Interviewer: What surface does this minibinder cover on the heme ABC exporter ATP-binding protein CcmA from Bacillales?

Target sequence: MIVARKLTKQADDKFILRGIDLEINKGETVAILGPNGAGKSTLLKVLATLIKPTSGLVSIKGLEMKKSQHEIRKLLGYLPHSSFLYDHFTPLENLVFYGAAYGMDHIEEKAVSLISSVGLSFFLNEPVKNFSRGMVQRVAIARAIIHDPEVLLLDEPHTGLDQGAADTLNSVILTMKEKGTTTLMVTHDFKQAAEICERAVVIKNGKLIANFCLNGKDVNFLHSKYTELVEGGAS

Starting binder: DEERKRFLRRFLERVKEMLKEELEKMSDEEKRRKFKKLVKKIEKLIKNVDDIDPIDALFELQAIMEELNEIR

Predicted structure:
């Protein structure tokens, strides 16, 4: 589903990504782990078509990014670390606008249903100007999935959320997985990664240093494995 | 269609205003230069909004917002 080969990205004379080889199978939910500054968000932004790689190849669903950017964008849902919502729009208006961009039928009915599923029914028609970070994130995830993307890209989606909001987000991710969605999640939250992801990749200093299974493993396994890989290495 | 493009234009104009307001409060010369480039990117996107697919316009806007977040 997602393939990166020898992927590099240079910014301000520094290589942030230094040759990433990555393969994600259709329907997988995968965590991207690593220390701050390792290149996790940069990798996600390249895959989201938001920044161009310096070199290497990227394909999504067999579509080469250089040739098929528009077609790839139709397949993607993207949740940024910091979501921008137009402060005069309500949750309903945000979702209807995005659904219309994708040419969807029955947008309003679907938008109301999604807003309810993320626990914002009472705020459906309230401008988002004064929403908390958790409320903004609930709108942003609903907006990212309104068009039923085949690939869902999440940048630290749990950061700043209380337990209720985190559980709601996890329910959305698991529902999308049941539909066959391929999900890639940048996170430092090992509890959430262990709970919803079936595989983890670890990035350090712009390179992929590990790829391992999480199925049937708990957060203690993940924490121990990560610490060994990131802190115990000779590099 | 026409209504969808009108909302997209309004949305892009609001983002431009936000960037200009933030630029006026900024004193760091390097950050000011980078912000001015972002303002020009949004102005170009607004100018071309009737000729670009709405999906692509939203992704281009998101790319601008990611650059903004890195400058902040």
């Amino acid at each position: 589903m997602i393939v990166a080969r020898k992927l590099t990205k240079q910014a301000d004379d520094k290589f942030i990504l230094r040759g990433i080889d990555l393969e994600i199978n259709k329907g997988e939910t995968v965590a991207i782990l690593g220390p701050n500054g390792a290149g996790k968000s940069t990798l996600l932004k390249v895959l989201a078509t938001l920044i161009k790689p310096t070199s290497g190849l990227v394909s999504i669903k067999g579509l080469e990014m250089k040739k098929s950017q528009h077609e790839i964008r139709k397949l993607l849902g993207y949740l940024p670390h910091s979501s921008f919502l137009y402060d005069h729009f309500t949750p309903l208006e945000n979702l209807v606008f995005y659904g219309a961009a994708y040419g969807m039928d029955h947008i309003e009915e679907k938008a109301v249903s999604l807003i309810s599923s993320v626990g914002l029914s009472f705020f459906l028609n309230e401008p988002v100007k004064n929403f908390s970070r958790g409320m903004v994130q609930r709108v942003a995830i609903a907006r990212a999935i309104i068009h039923d993307p085949e690939v869902l890209l999440l940048d630290e989606p749990h950061t700043g959320l209380d337990q209720g909001a985190a559980d709601t987000l996890n329910s959305v991710i698991l529902t999308m997985k049941e539909k066959g969605t391929t999900t890639l999640m940048v996170t430092h939250d090992f509890k959430q990664a262990a709970e919803i992801c079936e595989r983890a990749v670890v990035i350090k200093n712009g390179k992929l240093i590990a790829n391992f299974c999480l199925n049937g493993k708990d957060v203690n396994f993940l924490h121990s494995k990560y610490t060994e890989l990131v802190e115990g290495g000779a590099s | 269609d026409e209504e969808r493009k009108r909302f997209l234009r309004r949305f892009l104009e609001r983002v431009k205003e936000m960037l200009k307001e933030e630029l006026e409060k900024m004193s760091d010369e390097e950050k000011r230069r980078k912000f001015k480039k972002l303002v020009k990117k949004i102005e170009k996107l607004i100018k071309n909004v009737d000729d670009i697919d709405p999906i692509d316009a939203l992704f281009e806007l998101q790319a601008i917002m990611e650059e903004l977040n890195e400058i902040r």

Designer: The binder's first and third helices cover a hydrophobic patch around target Phe84, Tyr86, Phe97 and Tyr98, bordered by positively charged Lys45 and Arg73. Every structure and outcome here is a prediction, with no measured affinity behind it. Swaps are always in the binder, and each mutant is compared with the parent, the best design so far.

Interviewer: What happens with Arg4 to Asn, Phe59 to Glu, Gln62 to Glu and Glu70 to Trp?

Designer: Predicted binding is far weaker, and the binder shifts. Position 59 gains a salt bridge to target Arg73 but loses Leu76, while position 62 leaves target Leu50, Tyr78 and Pro80. The swaps at 4 and 70 remove a hydrogen bond and a salt bridge, respectively. Placing acids against nonpolar surface is plausibly costly.

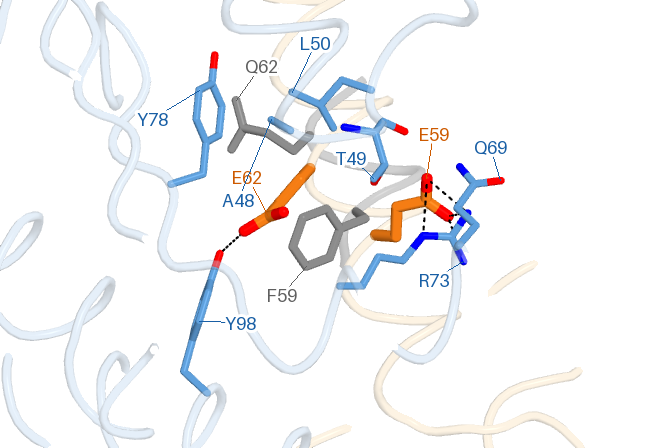
Phe59 to Glu and Gln62 to Glu near target Leu50, Arg73 and Tyr98, with old side chains gray, new ones orange and target residues blue. Dashes in these pictures mark polar contacts in a single prediction; the text counts only contacts that most of the models share.

Interviewer: And Phe7 to Ile, Asp56 to Ser, Met65 to Leu and Glu66 to Ala?

Designer: Predicted affinity decreases. Ser56 loses the aspartate's bonds to target His70 and Arg73, and Ala66 loses the glutamate's bonds to Lys45 and Tyr78. As the binder shifts, positions 7 and 65 slip from target Phe97 and Phe84. Removing both acidic anchors may explain the drop.

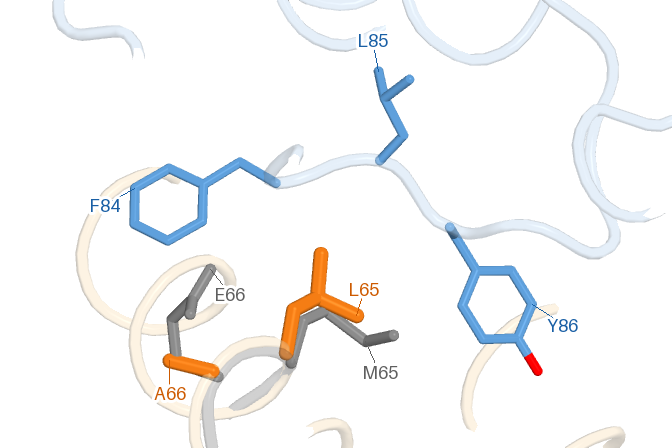
Glu66 to Ala and Met65 to Leu near target Phe84, Leu85 and Tyr86, with the old binder laid onto the new pose.

Interviewer: What about Asp53 to Glu, Ile55 to Val and Glu60 to Asn?

Designer: The mutant is predicted to be tolerated. Glu53, in a loop, still touches target His70, and Val55 keeps Tyr102 while losing Arg73. Asn60 replaces a salt bridge to target Arg73 with a hydrogen bond, suggesting that this charge is dispensable.

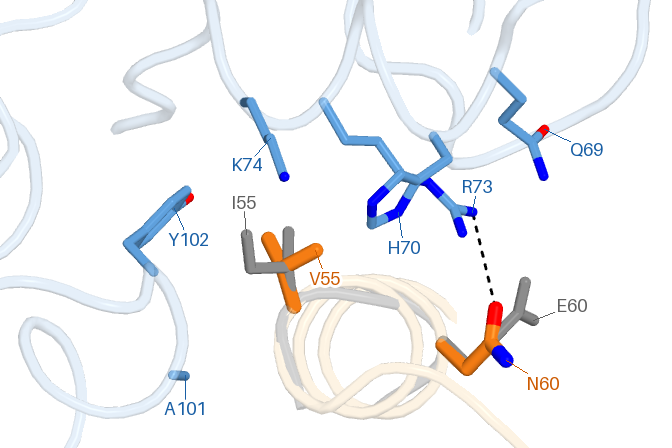
Ile55 to Val and Glu60 to Asn near target Arg73 and Tyr102.

Interviewer: How do Arg4 to His, Phe11 to Thr and Leu58 to Ile fare?

Designer: Predicted affinity is about unchanged. His4 loses a hydrogen bond to the backbone of target Ala100, and little Thr11 gives up Phe84 and Tyr86. Ile58 stays against target Phe97 and Tyr98 and adds Ala101, perhaps compensating.

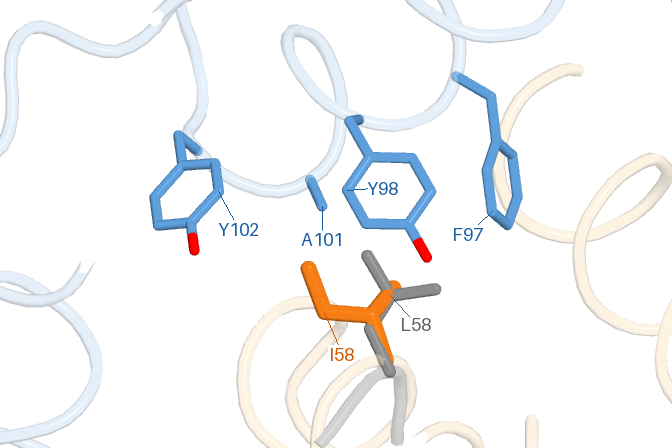
Leu58 to Ile beside target Phe97, Tyr98 and Ala101.

Interviewer: Take Met18 to Ile, Asp53 to Pro, Gln62 to Met and Met65 to Leu.

Designer: The predicted effect is neutral, although the binder shifts. Ile18 adds target His88 and Phe89, and Pro53 keeps His70. Met62 exchanges target Tyr78 and Pro80 for Tyr98, while Leu65 moves from Phe84 to Leu85. These nonpolar side chains seem to find equivalent resting places.

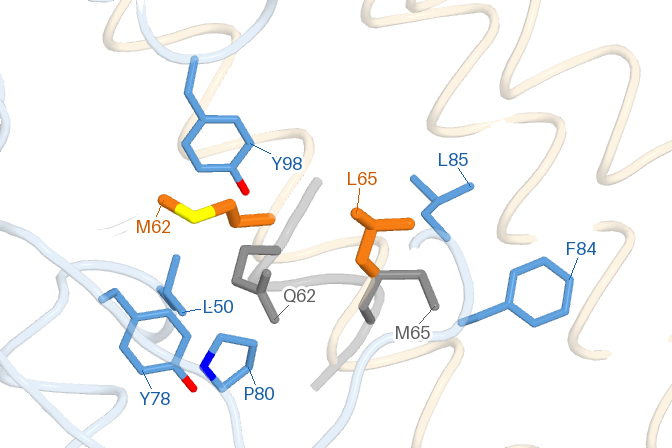
Gln62 to Met and Met65 to Leu near target Leu50, Leu85 and Tyr98.

Interviewer: What follows from Phe7 to Val, Glu60 to Arg and Glu66 to Asp?

Designer: By the model, this mutant is about as likely to bind as the parent. In a shifted pose, Val7 still reaches target Phe97. Arg60 has no lasting contact, and the shorter Asp66 keeps the hydrogen bond to target Tyr78 without the Lys45 salt bridge. Neither original salt bridge looks essential.

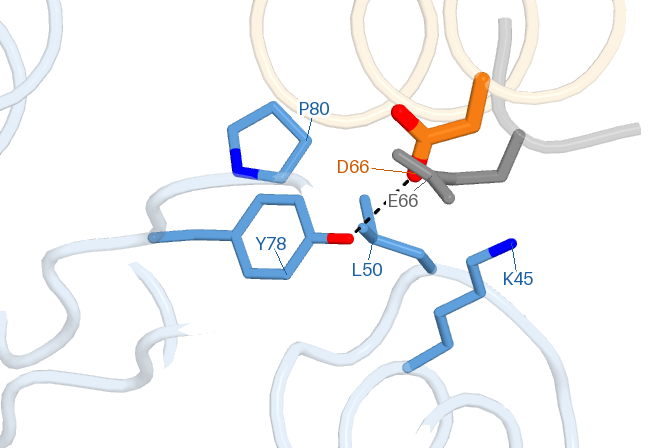
Glu66 to Asp beside target Lys45 and Tyr78.

Interviewer: And Phe11 to Met, Arg14 to Met, Asp56 to Glu and Glu60 to Asp?

Designer: Predicted binding holds steady. Both methionines lie against target Tyr86 and Phe89. Both acids still pair with target Arg73, and Glu56 hydrogen-bonds to Gln69 as well as His70. This basic edge apparently accepts either length of acid.

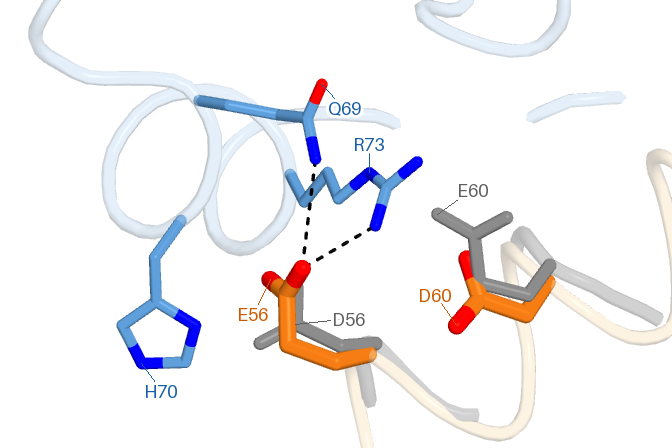
Asp56 to Glu and Glu60 to Asp near target Gln69, His70 and Arg73.

Interviewer: What of Pro54 to Lys, Glu60 to Arg, Glu66 to Asp and Asn69 to Gln?

Designer: These swaps are predicted to be tolerated. Lys54 touches target Ala101 as the proline does, and the longer Gln69 settles against Ser82. Arg60 and Asp66 again forgo their positions' salt bridges with little apparent cost.

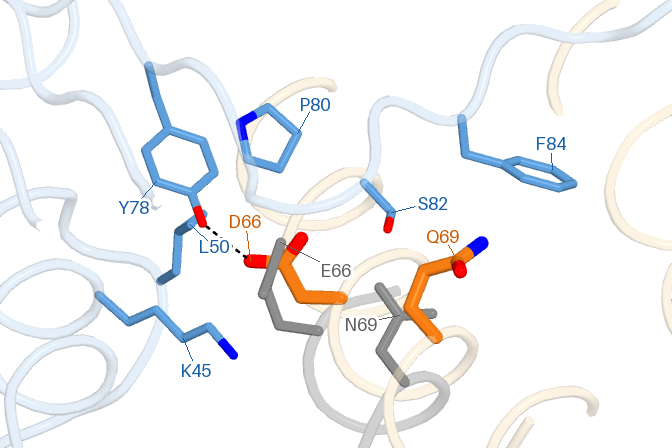
Glu66 to Asp and Asn69 to Gln near target Lys45, Tyr78 and Ser82.

Interviewer: Consider Phe7 to Leu, Lys34 to His, Ile55 to Val and Glu66 to Leu.

Designer: Predicted affinity stays about level. Leu7 loses target Phe97, His34 on the second helix makes no stable contact, and Val55 adds target Lys74. Leu66 cannot form the glutamate's polar bonds but rests against target Lys45, Leu50 and Phe84. Nonpolar bulk may substitute here in a way alanine cannot.

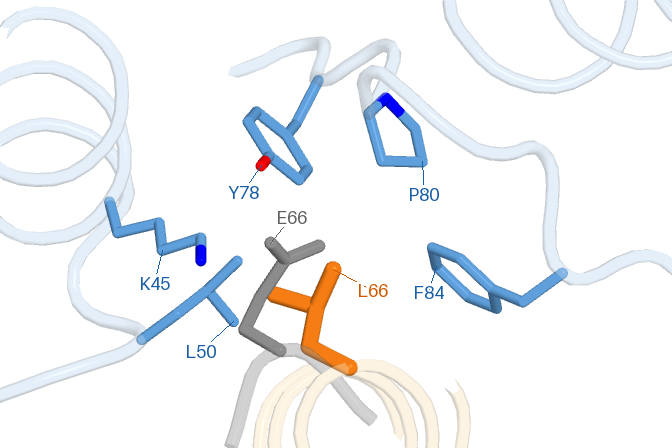
Glu66 to Leu among target Lys45, Leu50 and Phe84.

Interviewer: How about Leu58 to Arg, Phe59 to Arg and Ala63 to Lys?

Designer: The mutant is far less likely to bind, by the model. In the parent, these third-helix residues cover target Phe97, Tyr98, Leu76, Arg73 and Leu50. The mutant cannot be placed reliably, so its contacts are unknown. Burying positive charges near target Arg73 is a plausible problem.

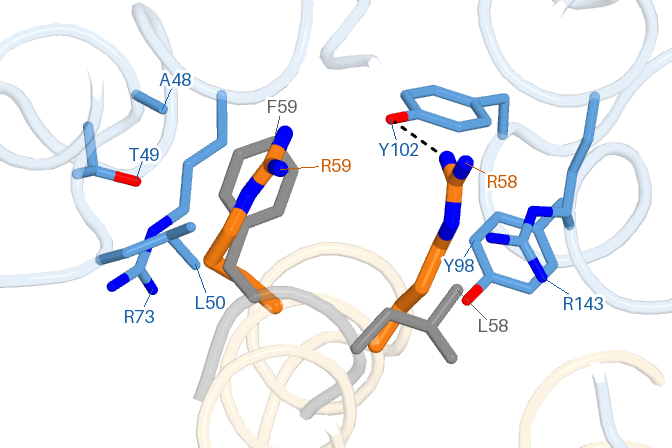
Phe59 to Arg and Leu58 to Arg near target Leu50, Arg73 and Tyr98.

Interviewer: What comes of Leu8 to Ile, Val15 to Met and Met18 to Ile?

Designer: Predicted binding is stronger, and this mutant becomes the parent. Ile8 keeps target Phe97 and adds Ala101. As the binder shifts, positions 15 and 18 leave target Phe84: Met15 reaches Leu85, Tyr86 and Phe89, and Ile18 meets Leu85, His88 and Phe89. Broader coverage of this largely hydrophobic loop probably helps, though no swap is isolated.

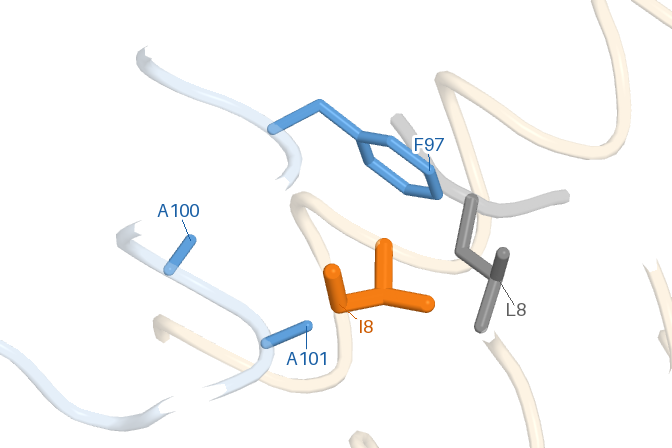
Leu8 to Ile beside target Phe97, Ala100 and Ala101.

Interviewer: From that parent, what about Ile8 to Phe, Phe11 to Tyr, Glu66 to Lys and Leu68 to Met?

Designer: The predicted effect is strongly negative. Phe8 keeps the same neighbors, but Tyr11 loses target Tyr86, and Met68 lets go of Phe84 and Leu85. Lys66 loses the hydrogen bond to target Tyr78 and puts a like charge beside Lys45. Repulsion could explain why lysine fares worse than aspartate or leucine, although the other swaps may contribute.

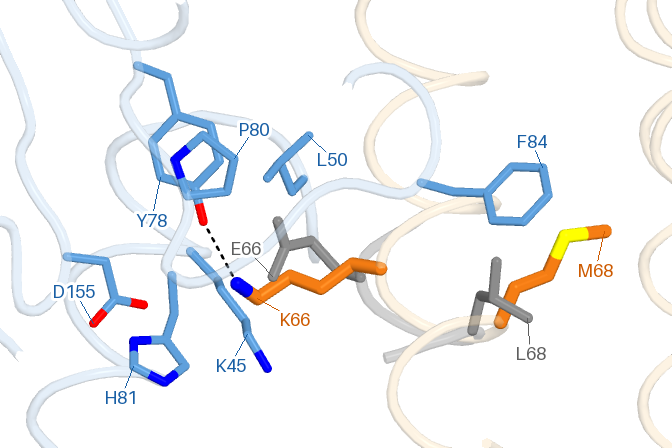
Glu66 to Lys and Leu68 to Met near target Lys45, Tyr78 and Phe84.

Interviewer: And Arg4 to Lys, Pro54 to Lys, Met65 to Leu and Asn69 to His?

Designer: Predicted affinity increases, and all these swaps carry forward. Lys4 hydrogen-bonds to the backbone of target Met104 instead of Ala100, and touches Ile107. His69 sits more firmly against target Ser82, Lys54 keeps Ala101, and Leu65 keeps Leu85 and Tyr86. Since Lys54 and Leu65 also appear in neutral mutants, the gain may come from the interface's ends or from the combination.

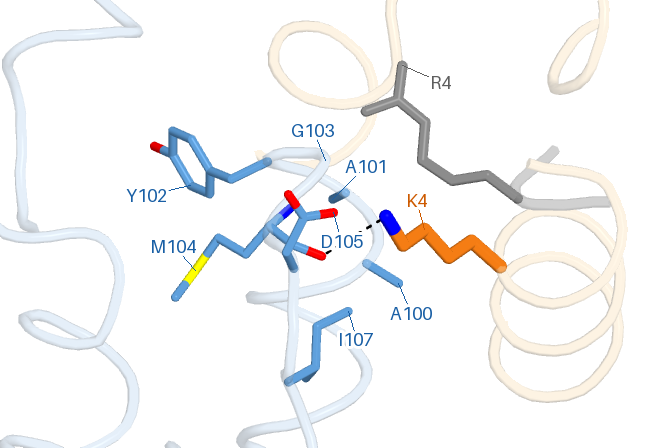
Arg4 to Lys near target Ala100, Met104 and Ile107.

Interviewer: What do Glu2 to His, Ile55 to Val and Ile71 to Val do?

Designer: The predicted effect is neutral against the new parent. Positions 2 and 71 have no persistent target contact before or after. Val55 keeps target Arg73 and Tyr102 and adds Lys74, so either branched side chain seems to fit.

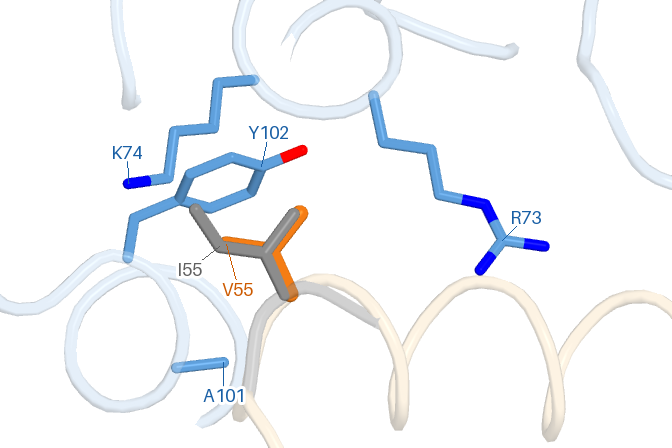
Ile55 to Val beside target Arg73, Lys74 and Tyr102.

Interviewer: And Asp56 to Ala, Leu58 to Pro and Ala63 to Arg?

Designer: This mutant is predicted to be damaging. Ala56 loses the bonds to target His70 and Arg73. Pro58 loses target Phe97 and may strain its own helix. Arg63 hydrogen-bonds to the backbone of target Leu50 but brings positive charge near Arg73. Any of these could contribute.

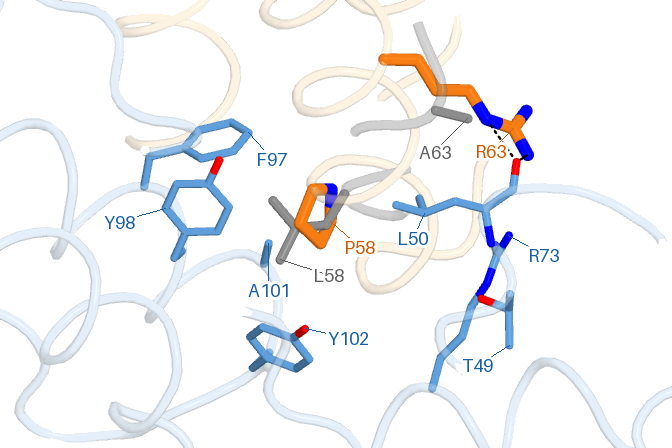
Leu58 to Pro and Ala63 to Arg near target Leu50, Arg73 and Phe97.

Interviewer: Which design comes out best overall?

Designer: The one carrying Lys4, Ile8, Met15, Ile18, Lys54, Leu65 and His69. Its predicted binding is far stronger than the starting binder's, with a confidently modelled interface.

Final binder: DEEKKRFIRRFLERMKEILKEELEKMSDEEKRRKFKKLVKKIEKLIKNVDDIDKIDALFELQAILEELHEIR

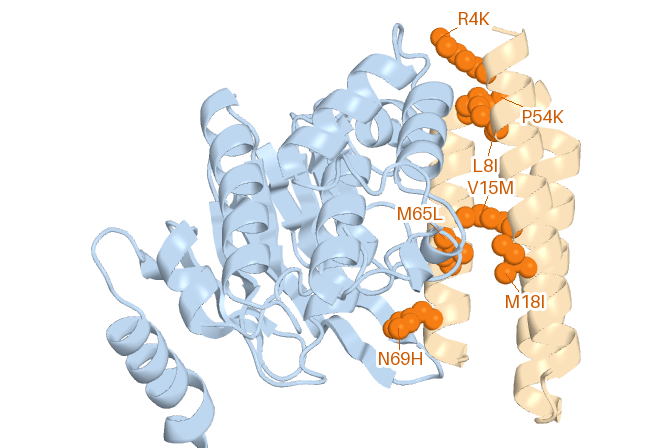
The whole final complex, with the target pale blue, the binder pale orange and side chains that differ from the start as orange spheres.

Interviewer: So what does this target want from a binder?

Designer: The predictions favor broad hydrophobic coverage. On the binder's first helix, Phe7, Ile8, Phe11, Met15 and Ile18 span the target from Leu85 to Ala100, though 7 and 11 accept smaller residues. On the third, they favor leucine or isoleucine at 58, Phe59, a small Ala63, uncharged glutamine or methionine at 62, and nonpolar residues at 55 and 65.

Around that core, they favor an acid at binder position 56 for target His70 and Arg73, and an acid or leucine at 66 facing target Lys45. Binder Lys4 and His69 suit the ends, while 53 and 60 are forgiving.

The things to avoid, all inferred from combined swaps, are charges at binder positions 58, 59 and 62, positive residues at 63 and 66, proline at 58, and very small side chains at 56 and 66.